# Side-chain replacements in a minibinder against FliT

The target was the flagellar protein FliT from Paenibacillus, or possibly one domain of it. The site was a largely helical surface, where hydrophobic side chains lay among glutamines and glutamates. The binder was a 73-residue helical miniprotein. All structures were predicted, and all changes in binding were computed from them rather than measured.

Target sequence: MIEQEMTILSLLIELKHKTQQLLEIDIEEEQEIPRLNALQQEQEILSQRLAQFQPAPLNDQIRRVAAECQQLETLFNAKLINFQKVVKTNIDKIERMKQHKHAYQNQYLQAEGYFVDNRN

Starting binder sequence: SPEPSLLSVLRAIRIAAIVEGVPDTPESQARIVLENPEIREQLLAAAEAEAGEEPETEDERRAAEVVRRVREA

Modelled complex:
Amino acid sequence: MIEQEMTILSLLIELKHKTQQLLEIDIEEEQEIPRLNALQQEQEILSQRLAQFQPAPLNDQIRRVAAECQQLETLFNAKLINFQKVVKTNIDKIERMKQHKHAYQNQYLQAEGYFVDNRN
Amino acid sequence: SPEPSLLSVLRAIRIAAIVEGVPDTPESQARIVLENPEIREQLLAAAEAEAGEEPETEDERRAAEVVRRVREA
Repeated sequence: MIEQEMTILSLLIELKHKTQQLLEIDIEEEQEIPRLNALQQEQEILSQRLAQFQPAPLNDQIRRVAAECQQLETLFNAKLINFQKVVKTNIDKIERMKQHKHAYQNQYLQAEGYFVDNRN
Repeated sequence: SPEPSLLSVLRAIRIAAIVEGVPDTPESQARIVLENPEIREQLLAAAEAEAGEEPETEDERRAAEVVRRVREA
């Protein structure tokens, strides 16, 4: 394996490990956000270094590790999309419940207003 | 951000380019996106989430160019 191919492979293995660590983060935990951001910054640095070697050599070991990295990256992106859908659904449910409670409270307050009408 | 960033998806595209042995060009990247429905879905979702944000880095400009090419295809 030539020196350039060893460098590419080393970067891909490092990227794979960072992405695996990223997948282990509980993205629902706010205290985990700084670590998530730090790992993504490390992924960006590795990606920029890898871009300098493209087109990459047709090496089976490089292609196998790169395919693993691709699978992990798209899995993490899918996890984020799914999490955002859950968050949006929950926000919409909360907003609908607030609208219903607000409408109910207005109706109740209006009825009380009929009985406590402006004696002043 | 809970949604994938355009940079995160560009990273997946660049990795897929390594698998195929193609250059790091917007043309090859757009082709990779059109050939990979999951990456395409993620790219367009990230593009919608980041709509109205001005790209500031070379990679952010590259991601925007790939989005433009994918939408025009």

Each mutant was compared with its parent, the best design up to that point. Replacements always refer to the binder.

## Gly21Lys and Asp24Ile

Both replacements fell in a binder loop, where Gly21 grazed target Pro55, Ala56 and Leu58, and Asp24 rested against target Gln54. The mutant ranked far lower than the parent. It could not be placed reliably on FliT. The loop may have needed glycine's conformational freedom, but the two effects could not be separated.

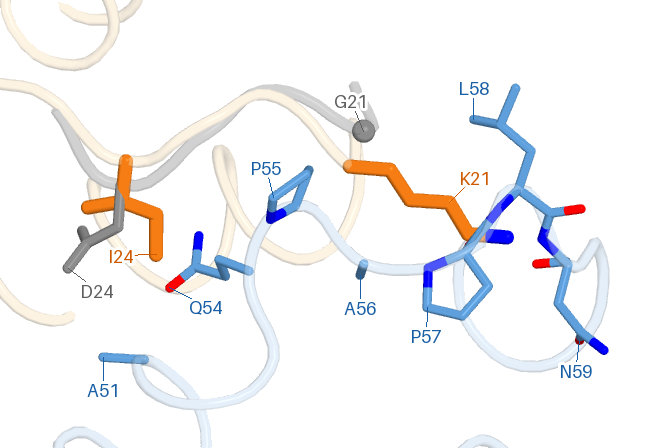
Gly21Lys and Asp24Ile, laid onto the parent's pose near target Gln54, Pro55, Ala56 and Leu58, with old side chains gray, new ones orange and target residues blue. In every panel, a dashed line is a polar contact in that particular model; the discussion ignores those that don't recur across predictions.

## Asp24Ala

Asp24, the loop residue against target Gln54, was next shortened to alanine on its own. Predicted binding was much weaker. Alanine still touched Gln54, but binder Arg14 lost target Ala51, and binder Ile18 lost target Leu12 and Gln54. Aspartate may have helped position the loop and the neighboring helix.

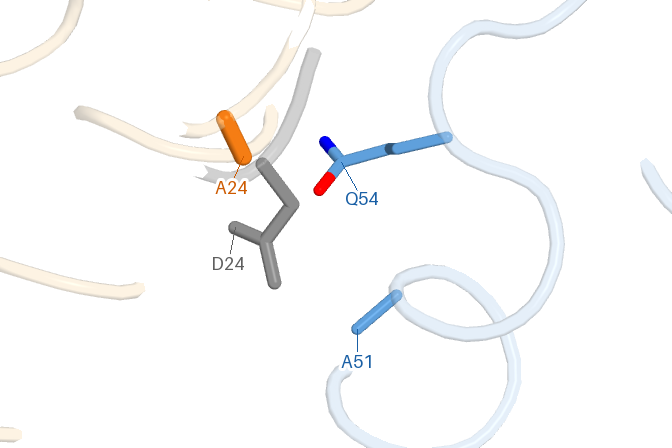
Asp24Ala beside target Ala51 and Gln54.

## Ile18Lys and Gly21Pro

Ile18, in binder helix 1, sat among target Leu12, Leu50, Gln54, Ala56 and Ala66, while Gly21 skirted the adjoining target loop. With lysine and proline in their places, the design ranked far lower. No dependable binding mode emerged. A charge in this mostly nonpolar pocket was probably costly, although proline could also have distorted the binder loop.

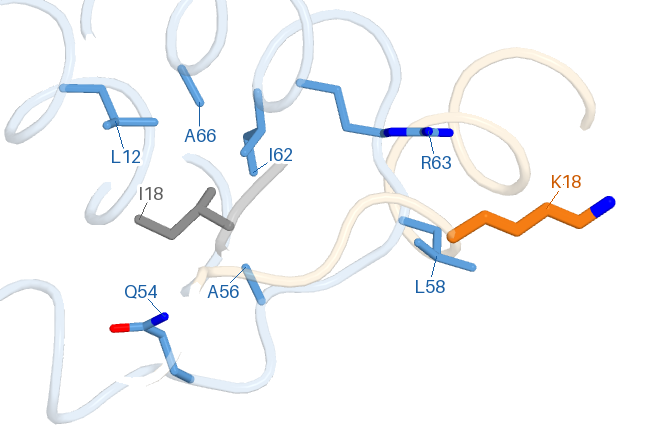
Ile18Lys, laid onto the parent's pose among target Leu12, Gln54, Ala56 and Ala66.

## Arg11Tyr

Arg11 of helix 1 formed salt bridges with target Glu44 and Glu73, hydrogen-bonded to target Gln43 and lay against target Ser47. The tyrosine mutant was predicted to bind much more weakly, and its position on the target was uncertain. A neutral ring cannot form salt bridges, so the lost charge was a likely cause.

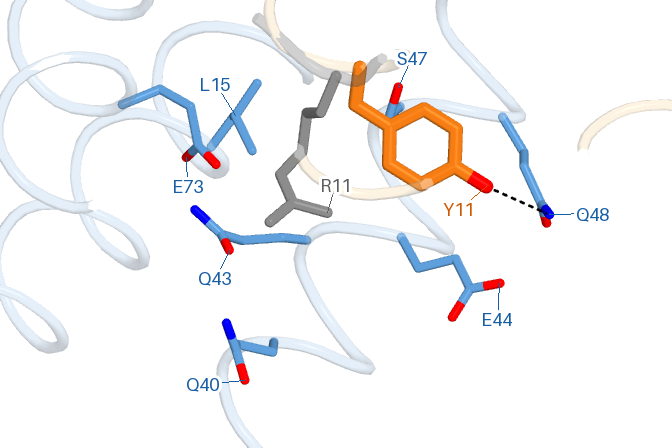
Arg11Tyr with target Gln43, Glu44, Ser47 and Glu73.

## Ser8Glu and Ala17Ile

In helix 1, Ser8 hydrogen-bonded to target Glu73 and Asn77, whereas Ala17 only brushed target Gln54. Replacing both sent the design far below the parent, with no convincing arrangement of the complex. The new glutamate may have been repelled by Glu73, though the bulkier isoleucine could have contributed.

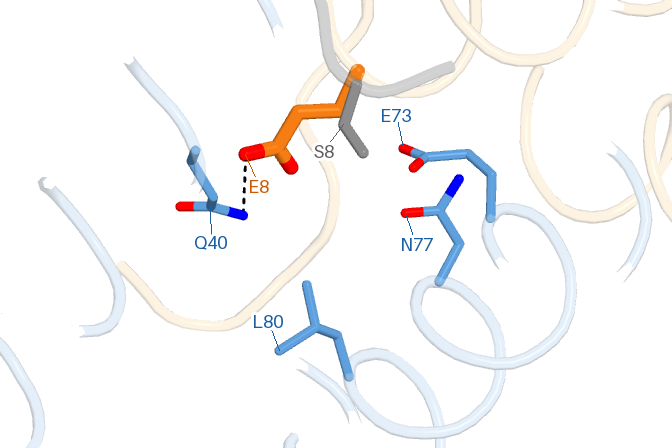
Ser8Glu near target Gln40, Glu73, Asn77 and Leu80.

## Val9Glu and Ala16Asn

Binder Val9 made slight contact with target Asn77, and binder Ala16 lay against target Gln70. This mutant ranked far lower. Glu9 gained a hydrogen bond to Asn77, but Asn16 scarcely reached Gln70, and binder Ser8 and Ala12 lost their contacts with target Glu73. The new bond apparently failed to offset the disturbance along helix 1.

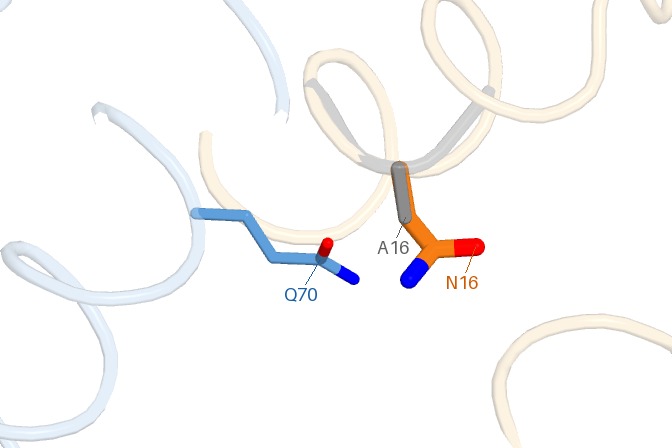
Ala16Asn beside target Gln70.

## Arg11Thr

Threonine replaced the binder arginine that bridged target Glu44 and Glu73. The mutant was predicted to bind more weakly. Thr11 still touched Glu73, but the salt bridges and the hydrogen bond to target Gln43 disappeared. A short, neutral side chain presumably could not satisfy this acidic patch.

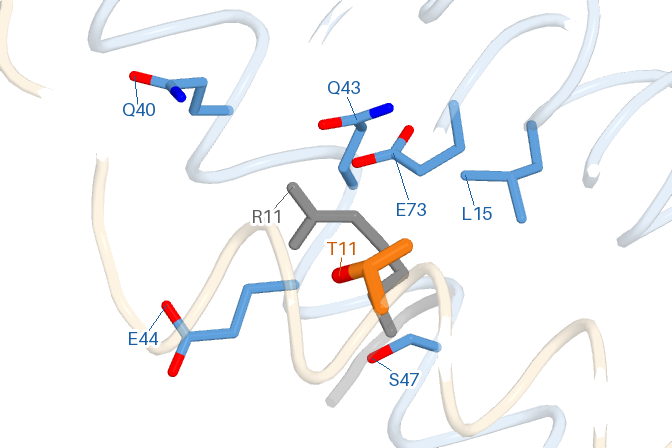
Arg11Thr with target Gln43, Glu44 and Glu73.

## Ala16His

Binder Ala16, which rested on target Gln70, was changed to histidine alone. The ranking fell sharply. Like asparagine, histidine made only marginal contact with Gln70, and binder Ile18 lost target Leu12 and Ala56. Both results suggested that a larger polar residue fitted poorly here.

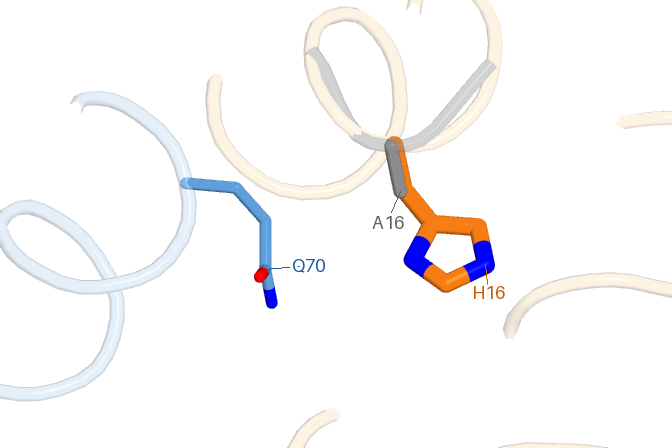
Ala16His beside target Gln70.

## Pro4Asn

Pro4, in the binder's N-terminal loop, contacted target Asn77, Leu80 and Ile81. Asparagine left predicted binding about the same, and the parent was kept. Asn4 only skimmed target Asn37, Gln40 and Leu80, but binder Ser5 and the backbone of binder Pro2 gained hydrogen bonds to target Gln84. These may have compensated for the lost packing.

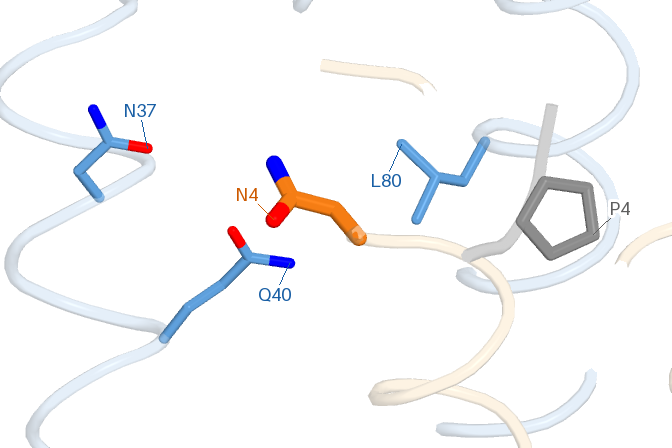
Pro4Asn near target Asn37, Gln40 and Leu80, with the parent laid onto the new pose.

## Arg11Pro and Asn36Gln

This pair changed the salt-bridging Arg11 and Asn36, a binder loop residue at the edge of target Gln70. The mutant ranked far below the parent. Gln36 hydrogen-bonded to Gln70, but Pro11 retained only the contact with target Ser47. Besides removing the charge, proline probably strained helix 1, because it lacks a backbone amide hydrogen.

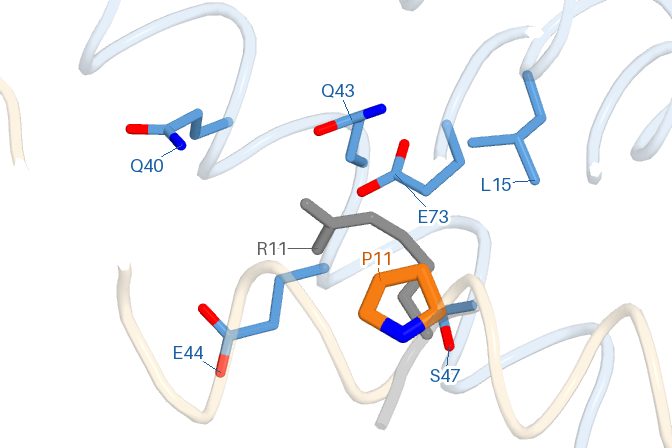
Arg11Pro with target Glu44, Ser47 and Glu73.

## Arg11Leu and Ile39Tyr

Leucine replaced Arg11 between the target glutamates, and tyrosine replaced Ile39, which met target Thr74 from binder helix 3. Much weaker binding was predicted. Leu11 fitted against target Leu15, Gln43, Ser47 and Glu73, and Tyr39 hydrogen-bonded to target Gln70. Filling arginine's space seemed no substitute for its charge, although the tyrosine's share was unknown.

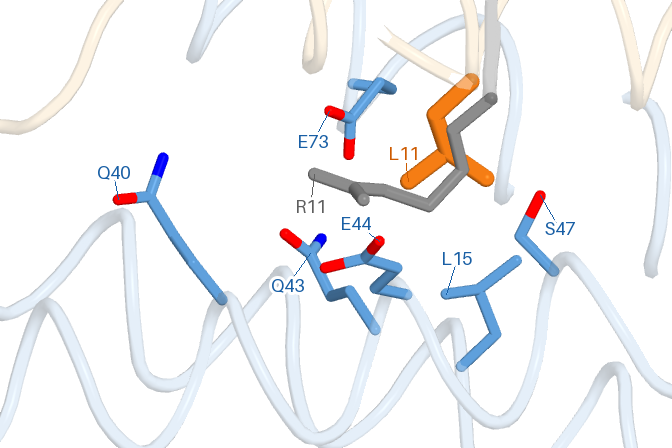
Arg11Leu among target Leu15, Gln43, Ser47 and Glu73.

## Glu3Leu and Ile18Ser

Binder Glu3 lay against target Gln84, while binder Ile18 occupied the pocket by target Leu50 and Ala66. The double mutant ranked far lower. The binder shifted: Leu3 touched target Leu80 and made a backbone hydrogen bond to Gln84, but Ser18 found no lasting partner. Loss of a hydrophobic anchor was a plausible cause, though not one tested alone.

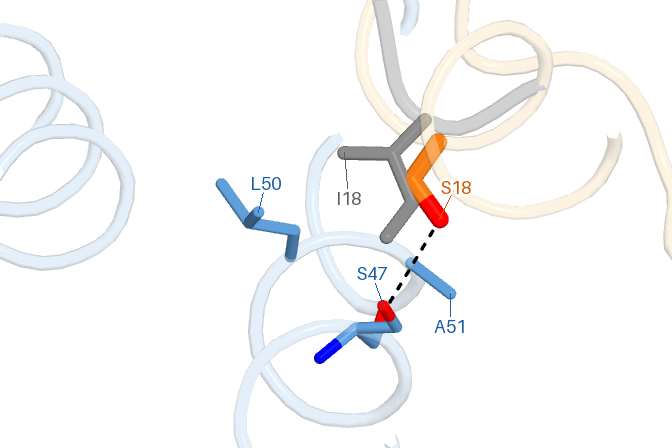
Ile18Ser near target Ser47, Leu50 and Ala51, with the parent laid onto the new pose.

## Ala17Tyr

Binder Ala17, only lightly in touch with target Gln54, became tyrosine. Predicted binding weakened greatly. The ring made no stable target contact, and binder Arg14 lost both its packing against target Ala51 and its backbone hydrogen bond with Gln54. Added bulk may have unsettled the neighboring residues, which would also fit the earlier Ala17Ile mutant.

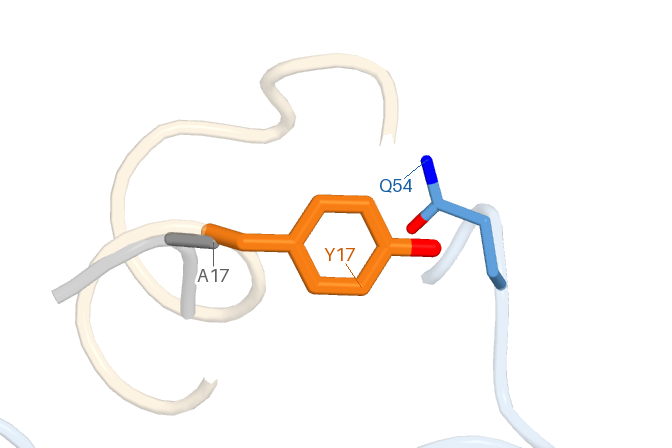
Ala17Tyr beside target Gln54.

## Glu38Gly

Glu38, in binder helix 3, made glancing contact with target Thr74 and Ala78. The glycine mutant ranked lower. Gly38 had no persistent contact, and binder Ser8 lost its hydrogen bond to target Glu73. Glycine favors helices poorly and may have loosened this part of the binder.

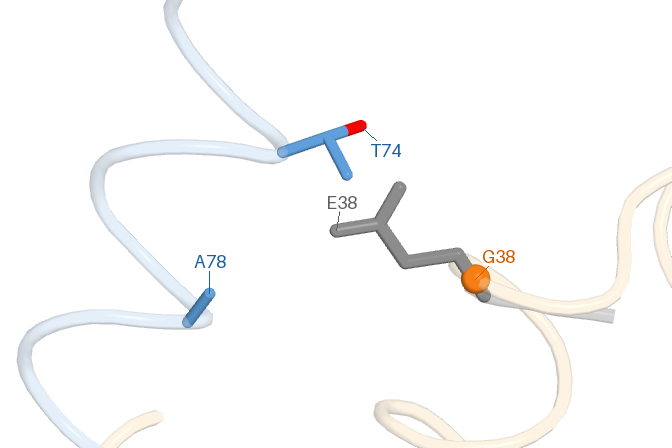
Glu38Gly near target Thr74 and Ala78.

## Arg11His and Gln42Lys

The salt-bridging Arg11 was replaced together with Gln42 of helix 3, which hydrogen-bonded to the backbone of target Thr74 and touched target Asn77 and Ile81. The design dropped far below the parent and could not be positioned with confidence. Histidine, shorter than arginine and mostly uncharged, probably could not bridge the glutamates, and lysine may have added to the loss.

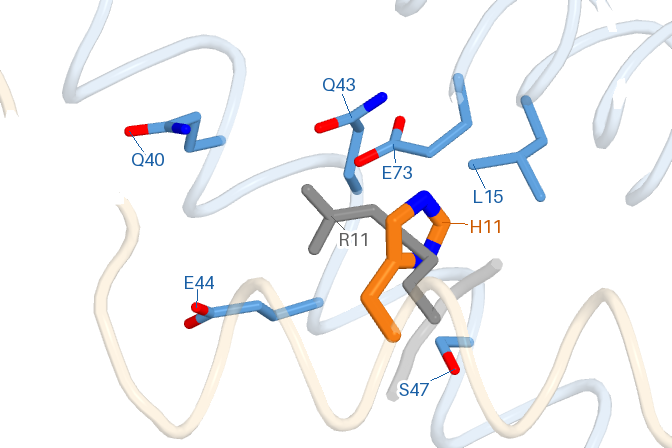
Arg11His with target Gln43, Glu44 and Glu73.

## Glu3His

Glu3, against target Gln84 in the binder's N-terminal loop, became histidine. This mutant was predicted to bind more tightly and became the parent. His3 still lay against Gln84, while binder Pro4, Arg14 and Ala16 lost their packing against target Asn77, Ala51 and Gln70, respectively. The contacts did not explain the gain, although removing a negative charge may have helped against a glutamate-rich target.

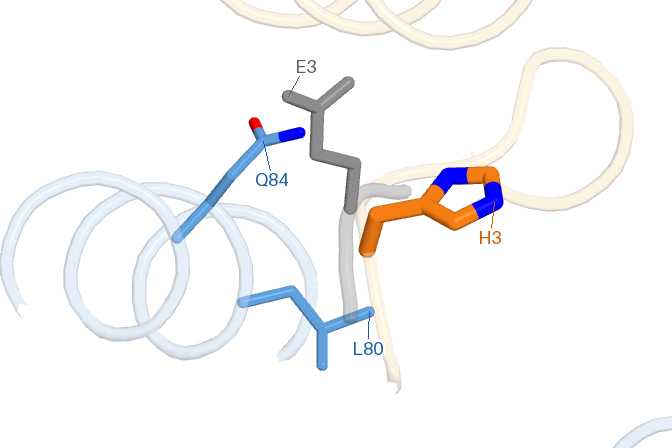
Glu3His beside target Leu80 and Gln84.

## Ile15Leu and Asp59Ser

In the parent carrying His3, binder Ile15 sat among target Leu15, Ala66, Cys69 and Gln70. Asp59, in binder helix 4, hydrogen-bonded to target Gln48 but lay close to the like charge of target Glu44. The mutant ranked higher, and both replacements were carried forward.

The new leucine kept the same neighbors, while Ser59 hydrogen-bonded to Glu44. Binder Leu7 also reached Glu44, and binder Pro2 reached target Leu80, although binder Arg14 lost its bond with target Gln54 and binder Ile18 lost target Leu50. Exchanging repulsion for a hydrogen bond was a plausible benefit, as was leucine's greater helix propensity, but neither replacement was tested alone.

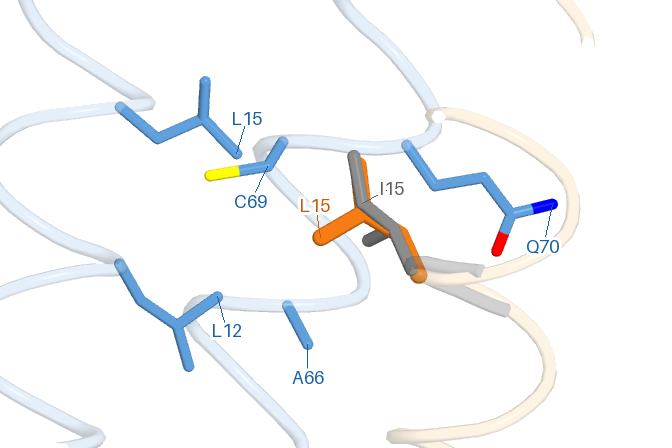
Binder Ile15Leu among target Leu12, Leu15, Ala66, Cys69 and Gln70.

## Pro4Val

In the new parent, binder Pro4 touched target Leu80, Ile81 and Gln84. Valine made no appreciable difference to the ranking and was not retained. It lay against target Asn77, Leu80 and Ile81, and binder Pro2 gained a backbone hydrogen bond to Gln84. As with asparagine, the loop seemed able to trade one set of contacts for another.

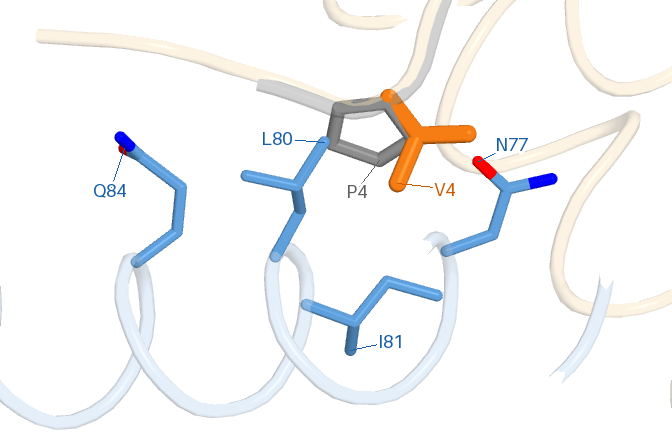
Pro4Val with target Asn77, Leu80, Ile81 and Gln84.

## Arg14Ser and Asp24Tyr

Binder Arg14 now only grazed target Ser47, Ala51 and Gln54, while binder Asp24 still rested on Gln54. The mutant ranked about level with the parent, which was kept. Ser14 had no stable target contact, but Tyr24 covered Ala51 and Gln54 and made a backbone hydrogen bond with the latter. These gains may have balanced losses elsewhere, including that of binder Leu7 against target Glu44.

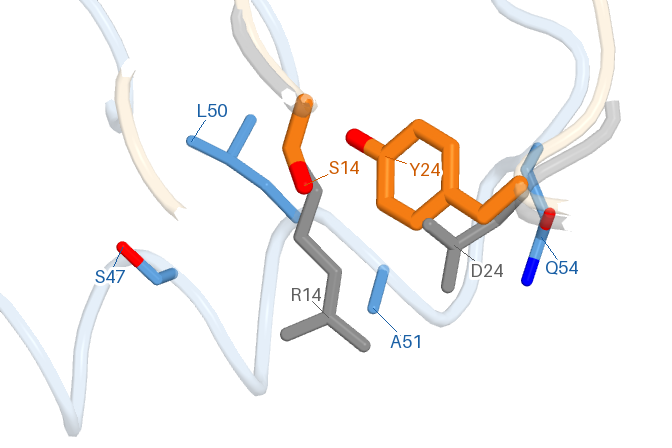
Asp24Tyr and Arg14Ser near target Ser47, Leu50, Ala51 and Gln54.

## The design carrying Glu3His, Ile15Leu and Asp59Ser

The best design combined these three replacements and was predicted to bind much more tightly than the starting binder, with a confidently modelled interface.

Final binder sequence: SPHPSLLSVLRAIRLAAIVEGVPDTPESQARIVLENPEIREQLLAAAEAEAGEEPETESERRAAEVVRRVREA

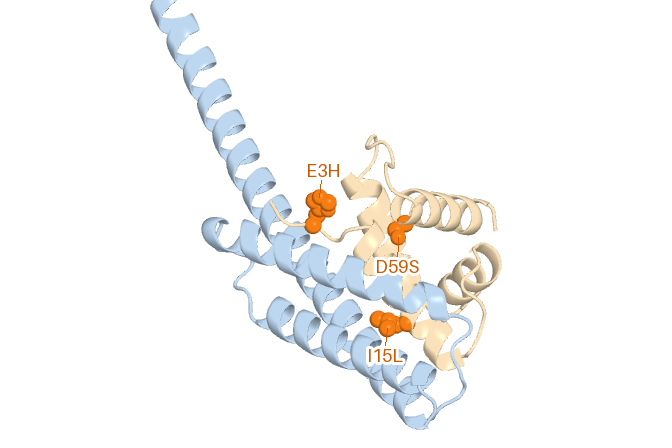
The final complex, with the target pale blue, the binder pale orange and the side chains that differ from the start as orange spheres.

## What the predictions favor against FliT

Binder helix 1 carried the center of the interface. The predictions favored arginine at position 11, between target Glu44 and Glu73, and every mutant lacking it ranked lower. Paired replacements also pointed to a small hydrogen-bonding residue at position 8 and aliphatic side chains at 15 and 18, which joined binder Val19 around target Ala66. From helix 3, Gln42 and Ala45 covered the target surface around Thr74 and Ile81.

At the margins, the predictions favored histidine over glutamate at binder position 3, and serine at 59 in combination with leucine at 15. Position 4 tolerated both asparagine and valine. Position 24 accepted tyrosine alongside Arg14Ser, but fared poorly with alanine.

The changes to avoid in the binder were added bulk at positions 16 and 17 and glycine at 38. Less certainly, because they came in pairs, the predictions also disfavored polar residues at 18, replacing Gly21, and acidic side chains facing the target's glutamates.